# Nanobody swaps against an Actinomycetes ATPase

The target was an ATPase from Actinomycetes, possibly a single domain of it.

Target sequence: MGTVVVIGDPGRVQGYALAGATIWPATDAETVRRAWSALDARTALVILTEAAAGSLTAEQRDGGPLTVVMPE

Starting nanobody (VHH): QVQLVESGGGLVQAGGSLRLSCTASGRTSSLYFVAWFRQAPGKEREFLATVYLDDGKTYYMDSVKGRFTISRDKGKNTVYLQMDSLKPEDTAVYYCTALDLGSGNKQYWGQGTQVTVSS

In silico complex, binder last:
């Protein structure tokens, strides 16, 4: 089963919170990269805040699961 | 399986303090972080603080920095949220959650404990 993971400031994901989604609070670059590196192959979708997306390189995002950046 | 139980909620006057506990039971050895959230009636769930169980690092929402402190005991089965300088706006159900990396990012939630701050 694939999982949906939301990474970033949970206050910014208010309209995108999903029942059953994994909520990974990450309020700075260190915690974002920590969450990213801990994702496993069963992750079907990652939802990032814009701030969280800015903590990752394009190469990191391209090499990982399907990723969506939420609008501000 | 992991079960989380919150305790320590109650009624407190503004300016007062409460200490919440989140006790984990079951197969707890691969839990990666514990976090506290709260939800006031009619509002969305709000993140408060996280502690990572591997190195003890903590992260806080700006709105609670300096008033709330997340910590854990030596056994690593209980995480605390010390809440000081409480305001009526802190009235909510407080939930703990834990992420288990050993189960493919399975996330567990407690049933919540009510905190009511009177003016």
């Amino acid at each position: 089963m694939g999982t949906v993971v939301v990474i970033g400031d949970p206050g910014r994901v208010q309209g995108y919170a999903l029942a059953g989604a994994t909520i990974w609070p990450a309020t700075d670059a260190e915690t974002v990269r920590r969450a990213w590196s801990a994702l496993d192959a069963r992750t079907a979708l990652v939802i990032l805040t814009e701030a969280a997306a800015g903590s990752l390189t394009a190469e990191q995002r391209d090499g990982g699961p399907l990723t969506v950046v939420m609008p501000e | 399986q992991v079960q989380l139980v919150e305790s320590g909620g109650g009624l407190v006057q503004a300016g007062g303090s409460l200490r919440l506990s989140c006790t984990a039971s079951g197969r707890t050895s691969s839990l990666y972080f514990v976090a506290w959230f709260r939800q006031a009636p009619g509002k969305e769930r709000e993140f408060l603080a996280t502690v990572y169980l591997d190195d003890g690092k903590t992260y806080y929402m700006d709105s609670v920095k300096g008033r709330f402190t997340i910590s854990r005991d030596k056994g690593k089965n209980t995480v605390y949220l010390q809440m000081d300088s409480l305001k009526p706006e802190d009235t909510a159900v407080y939930y703990c959650t834990a992420l288990d990396l050993g189960s493919g990012n399975k996330q567990y939630w407690g049933q919540g404990t009510q905190v009511t701050v009177s003016s």

All structures and effects described here came from computation, and none was measured in an experiment.

## CDR1 and CDR2 beside the target's helix

The first variant, Y32D in the nanobody's CDR1 (numbered sequentially along each chain), had lower predicted affinity than the starting design. Y32 had rested against the target's W24 and formed a hydrogen bond with R34, on a target helix. With aspartate there, the model could not place the nanobody reliably. An acid near an arginine can look attractive, but aspartate is much shorter than tyrosine and has no ring, so it probably gave up both the reach to R34 and the cover over W24. The starting design remained the baseline.

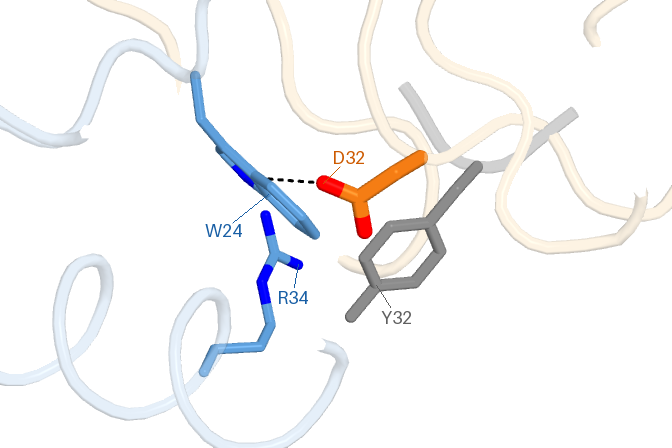
Y32D near target W24 and R34, with the old side chain in gray, the new one in orange and target residues in blue. Each close-up shows one of several predicted models, with close polar atoms joined by dashes; some don't hold up in repeat predictions, and the text doesn't count them.

Y59K, in CDR2, raised predicted affinity. The tyrosine had leaned on target T31, whereas the lysine formed salt bridges with target D28, in a loop, and E30, in the adjoining helix. A flexible, positively charged side chain suits this acidic patch. That gain apparently outweighed the loss of the T31 contact and of a more distant one, between the nanobody's L101 and target W24. Y59K became part of the baseline.

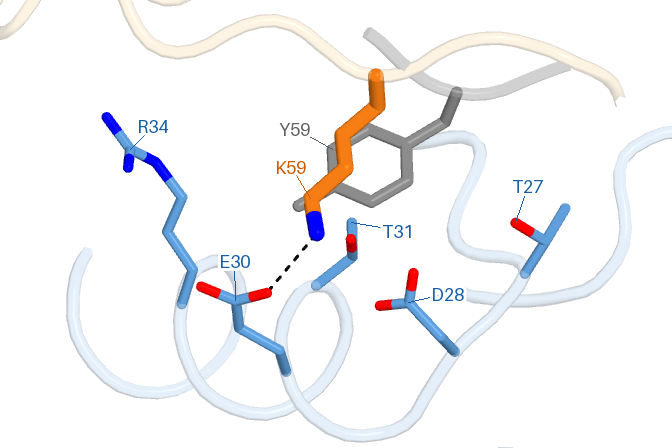
Y59K with target T27, D28, E30, T31 and R34.

## CDR3 and the target's strand and loop

Predicted affinity was about the same with L101I, in CDR3. The leucine had sat against A38 in the target's helix, while the isoleucine only grazed target A38 and D40. The two side chains have the same size and similar hydrophobicity but branch at different points, and the looser fit seemed to cost little. The baseline kept L101.

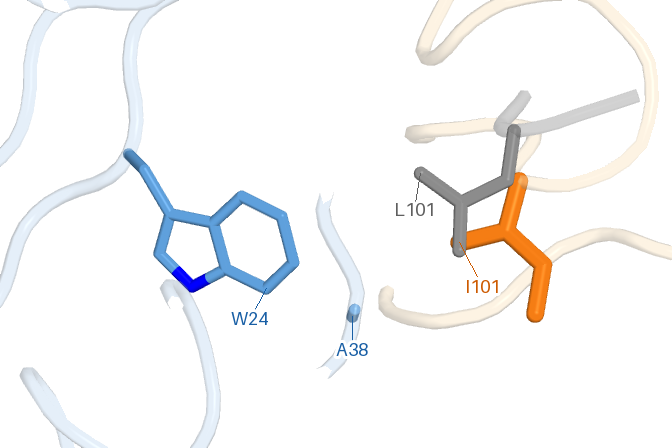
L101I beside target W24 and A38.

Further along CDR3, N105D made predicted affinity much lower. N105 had formed a hydrogen bond through its backbone to T22 on a target strand, while also touching target D40 and hydrogen bonding to target T43. The variant gave no dependable model of the complex. Aspartate keeps roughly the shape of asparagine, but its side chain cannot donate a hydrogen bond, and it would bring a negative charge close to D40. Either change could have been responsible, and the swap was dropped.

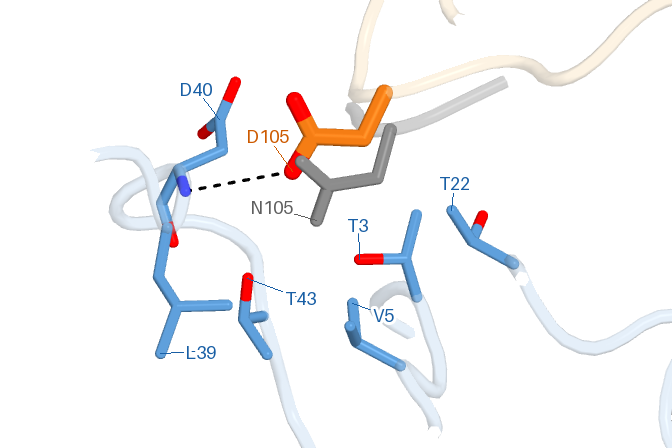
N105D among target T3, V5, T22, L39, D40 and T43.

## The aromatic residues around target W24

The CDR2 swap Y52F lowered predicted affinity sharply. Y52 had hydrogen bonded to target W24 and lain against both W24 and target R34. With phenylalanine, the binding arrangement became uncertain. Because the swap removes only the hydroxyl, the likeliest reading is that the hydrogen bond mattered and that a ring alone was not enough. Y52 stayed.

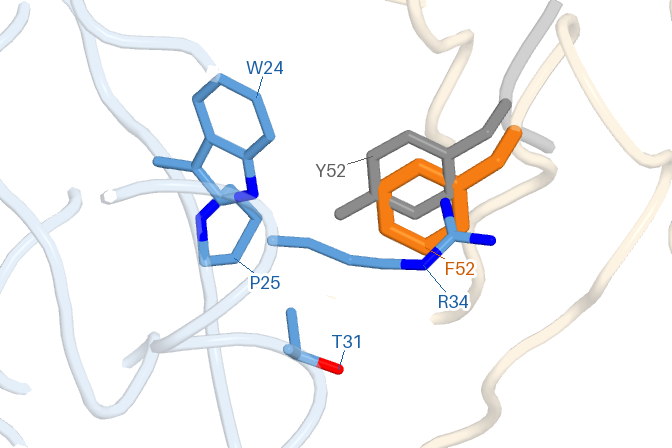
Y52F with target W24, P25, T31 and R34.

In CDR1, F33L gave a much lower predicted affinity. The ring of F33 had been in contact with target W24, and no trustworthy placement emerged for the leucine variant. Leucine is still hydrophobic, but it is smaller and lacks a flat aromatic face, so it may have matched the target's tryptophan poorly. The swap was not kept.

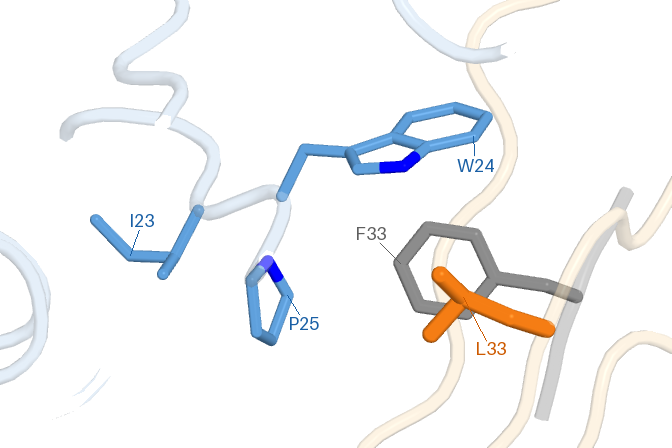
F33L next to target I23, W24 and P25.

At the same position, F33W gave a higher predicted affinity. Where the baseline's phenylalanine had contacted target W24, the tryptophan spread across I23, W24 and P25 of that strand. The nanobody's Y52 lost its close packing with W24, though it kept the hydrogen bond. The broader ring system probably helped by covering more of this nonpolar stretch. The baseline now carried F33W and Y59K.

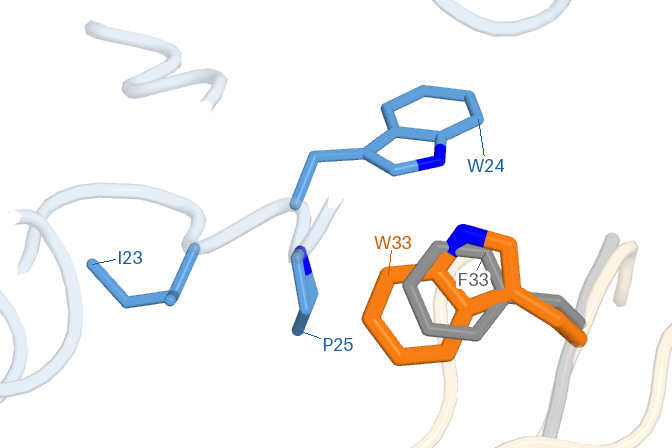
F33W next to target I23, W24 and P25.

## CDR3 and CDR1 along the target's strands

With N105S in CDR3, predicted affinity fell far below the baseline. In the updated complex, N105 had kept its backbone hydrogen bond to target T22 and its bond to target T43. It had also hydrogen bonded to the backbone of target A38 and D40 and nestled against target L39 and D40. The serine variant could not be positioned with any certainty. Serine adds no charge, so repulsion could not explain this result as it might for aspartate. More likely, serine was too short to fill the space or reach the same partners. The swap was discarded.

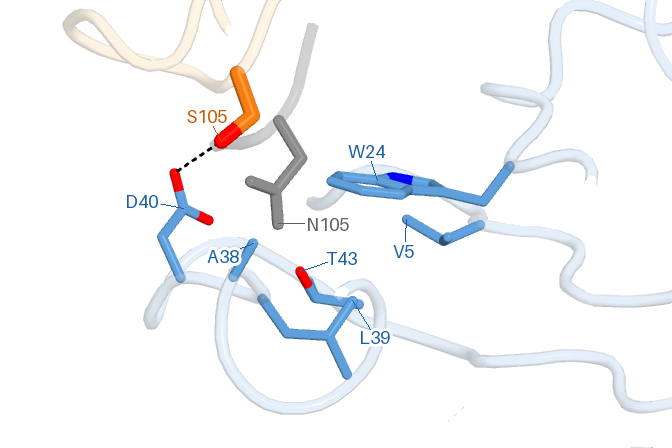
N105S among target V5, W24, A38, L39, D40 and T43.

Next door, G104D also produced a large drop in predicted affinity. The backbone of G104 had hydrogen bonded to T3 on a target strand, and the variant yielded no reliable complex to compare with it. Glycine allows backbone shapes that other residues adopt less easily, so a side chain may have strained the CDR3 loop. The new acid may also have been repelled by nearby target D40, although target R42 was close as well. G104 was retained.

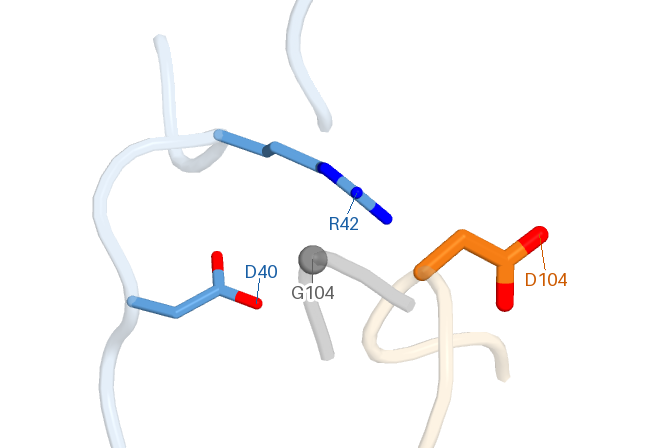
G104D near target D40 and R42.

Back in CDR1, W33Y left predicted affinity much lower. W33 had spanned target I23, W24 and P25, whereas the tyrosine variant had no well-defined binding mode. Phenylalanine had been workable here, so the smaller ring alone seemed an incomplete explanation. Tyrosine's polar hydroxyl may have been hard to accommodate against this surface. Taken with the leucine result, that suggested a preference for a broad, largely nonpolar aromatic face. The baseline kept W33.

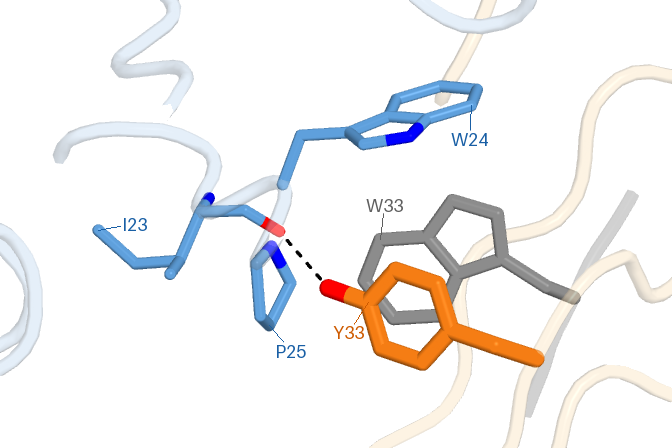
W33Y beside target I23, W24 and P25.

The CDR3 variant L101V came out lower in predicted affinity. Leucine's contact with target A38 gave way to only a faint touch on target A38 and D40. Elsewhere, the nanobody's K59 regained its salt bridge to target E30, which was absent from the current baseline's model, but this did not make up the difference. Isoleucine had made similarly light contacts without a penalty, so the contacts alone did not explain the drop. Valine's smaller size may have mattered, and L101 stayed.

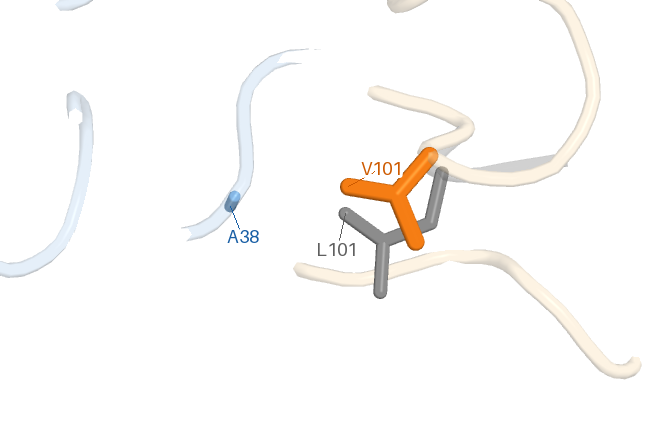
L101V beside target A38.

## CDR2 and the charged face of the helix

K57Q, in CDR2, left predicted affinity essentially unchanged. The lysine's salt bridge with target E30 was replaced by hydrogen bonds from glutamine to target E30 and R34. A neutral amide can both donate and accept, which plausibly made it an even trade between these opposite charges.

Other contacts shifted too. The nanobody's K59 paired with target E30, its N105 bonded to target T3, and its L101 moved from target A38 to W24. Meanwhile, its Y32 and W33 lost their packing with target R34 and I23, respectively. With no net benefit, the swap was not carried forward.

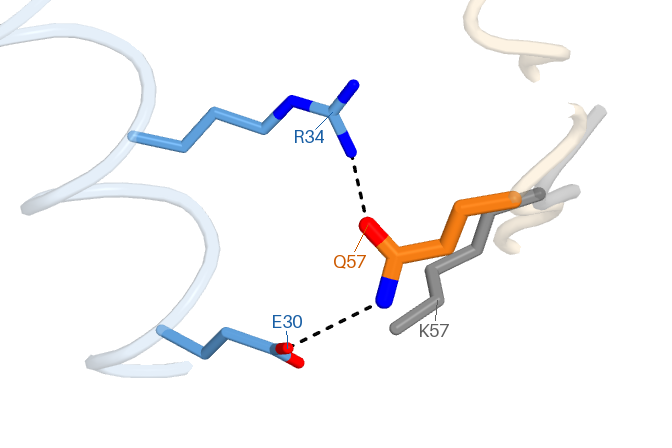
K57Q with target E30 and R34.

Predicted affinity was far lower for D55Q, in the same loop. D55 had formed a salt bridge with target R34, as had the nanobody's neighboring D54. The variant's position on the target was too uncertain to read new contacts from. Glutamine is longer and uncharged, so the result suggested that this spot depended on a short acid facing the arginine. D55 was kept.

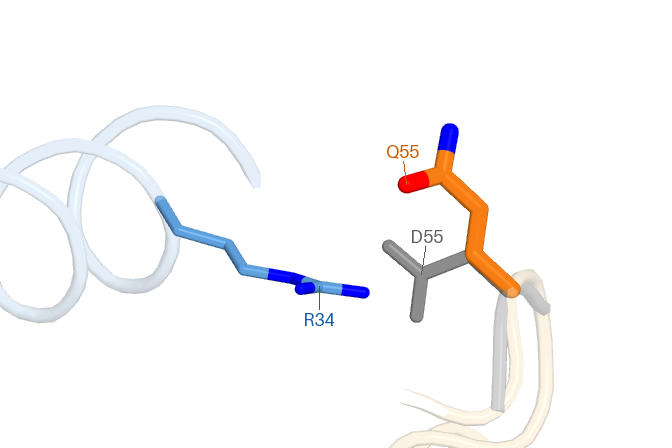
D55Q near target R34, with the variant laid onto the earlier design's pose.

## CDR3 beside the target's N-terminal strand

N105L, in CDR3, moved predicted affinity higher. The leucine preserved the backbone hydrogen bond to target T22. It gave up asparagine's hydrogen bonds to target A38, D40 and T43, and instead settled among target V5, W24, A38 and L39. Those residues form a hydrophobic pocket, and filling it was probably worth more than the polar contacts at its rim. This reading also fitted the poor results with charged aspartate and small serine.

Beyond the pocket, the nanobody's L101 exchanged its contact with target A38 for a backbone hydrogen bond to target R42. Its Y52 again lay against target W24, and its K59 recovered the salt bridge to target E30. Packing was lost between its Y32 and target R34, and between its W33 and target I23. N105L joined F33W and Y59K in the baseline.

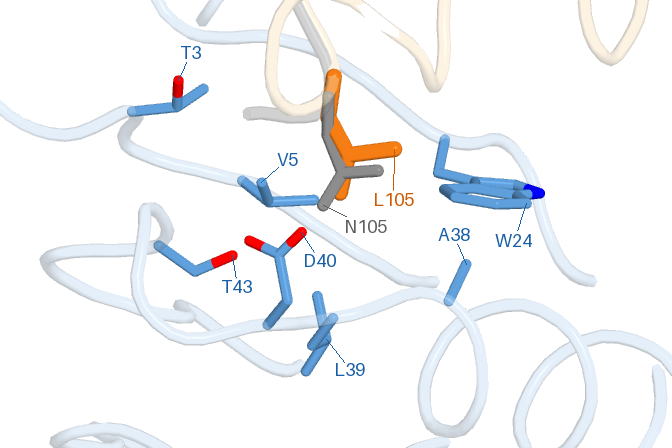
N105L among target T3, V5, W24, A38, L39, D40 and T43.

The adjacent swap G104W lowered predicted affinity. Tryptophan kept the glycine's backbone hydrogen bond to target T3 and added a contact with target R42. However, the backbones of the nanobody's L101 and G102 lost their hydrogen bonds to R42, and its framework residue F47 lost a backbone bond to target Q14. The bulky ring seemed to disturb more than it added. As with G104D, the result pointed to a loop that fitted best with no side chain here, and glycine stayed.

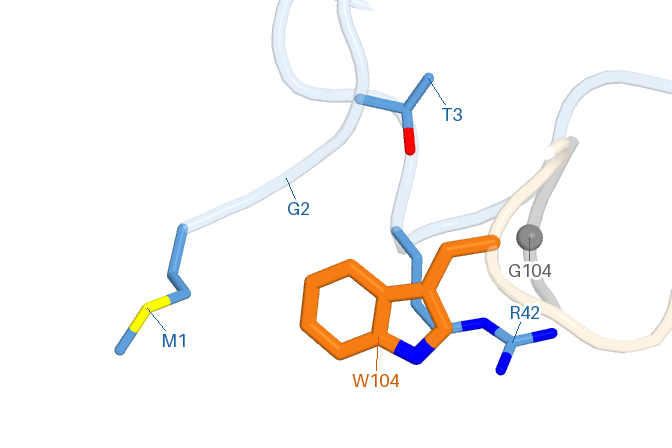
G104W with target M1, G2, T3 and R42.

## CDR2 between target E30 and R34

K57R, in CDR2, resulted in a much lower predicted affinity. K57 had formed a salt bridge with target E30 while lying close to the positive charge of target R34. No convincing complex was obtained with arginine. The swap preserved the charge, but the larger guanidinium group may have crowded R34 and made the repulsion harder to avoid. That would also fit the tolerance for neutral glutamine. K57 was retained.

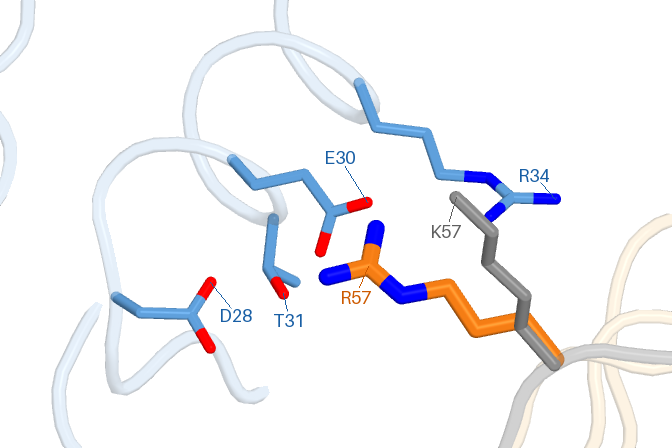
K57R near target D28, E30, T31 and R34, with the variant laid onto the earlier design's pose.

## The interface as a whole

The best design combined F33W, Y59K and N105L. Its predicted affinity was much higher than that of the starting nanobody, and its interface was modelled with confidence.

Final sequence: QVQLVESGGGLVQAGGSLRLSCTASGRTSSLYWVAWFRQAPGKEREFLATVYLDDGKTKYMDSVKGRFTISRDKGKNTVYLQMDSLKPEDTAVYYCTALDLGSGLKQYWGQGTQVTVSS

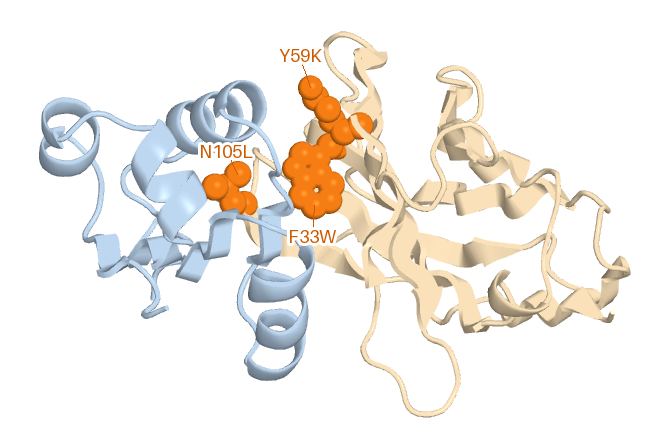
The whole final complex, with the target in pale blue, the nanobody in pale orange and the side chains changed by F33W, Y59K and N105L as orange spheres.

The predictions favored a binder that surrounded target W24 with aromatic and hydrophobic side chains. On the nanobody, that meant tyrosines at 32 and 52, able to both pack and hydrogen bond, a tryptophan at 33, and a leucine at 105 to fill the pocket lined by target V5, W24, A38 and L39.

Around that core, they favored complementary charges: the nanobody's D54 and D55 facing target R34, and its K59 facing target D28 and E30. Binder position 57 accepted lysine or glutamine. CDR3 did best with glycine at 104 and a leucine-sized residue at 101, and in the final model its backbone hydrogen bonded to target T3, T22 and R42.

The binder swaps to avoid, according to the predictions, were aspartate at 32, 104 or 105, leucine or tyrosine at 33, a smaller residue at 101 or 105, a bulky one at 104, and loss of the acid at 55. Chemical similarity was no guarantee of safety, since Y52F and K57R both brought large losses in predicted affinity.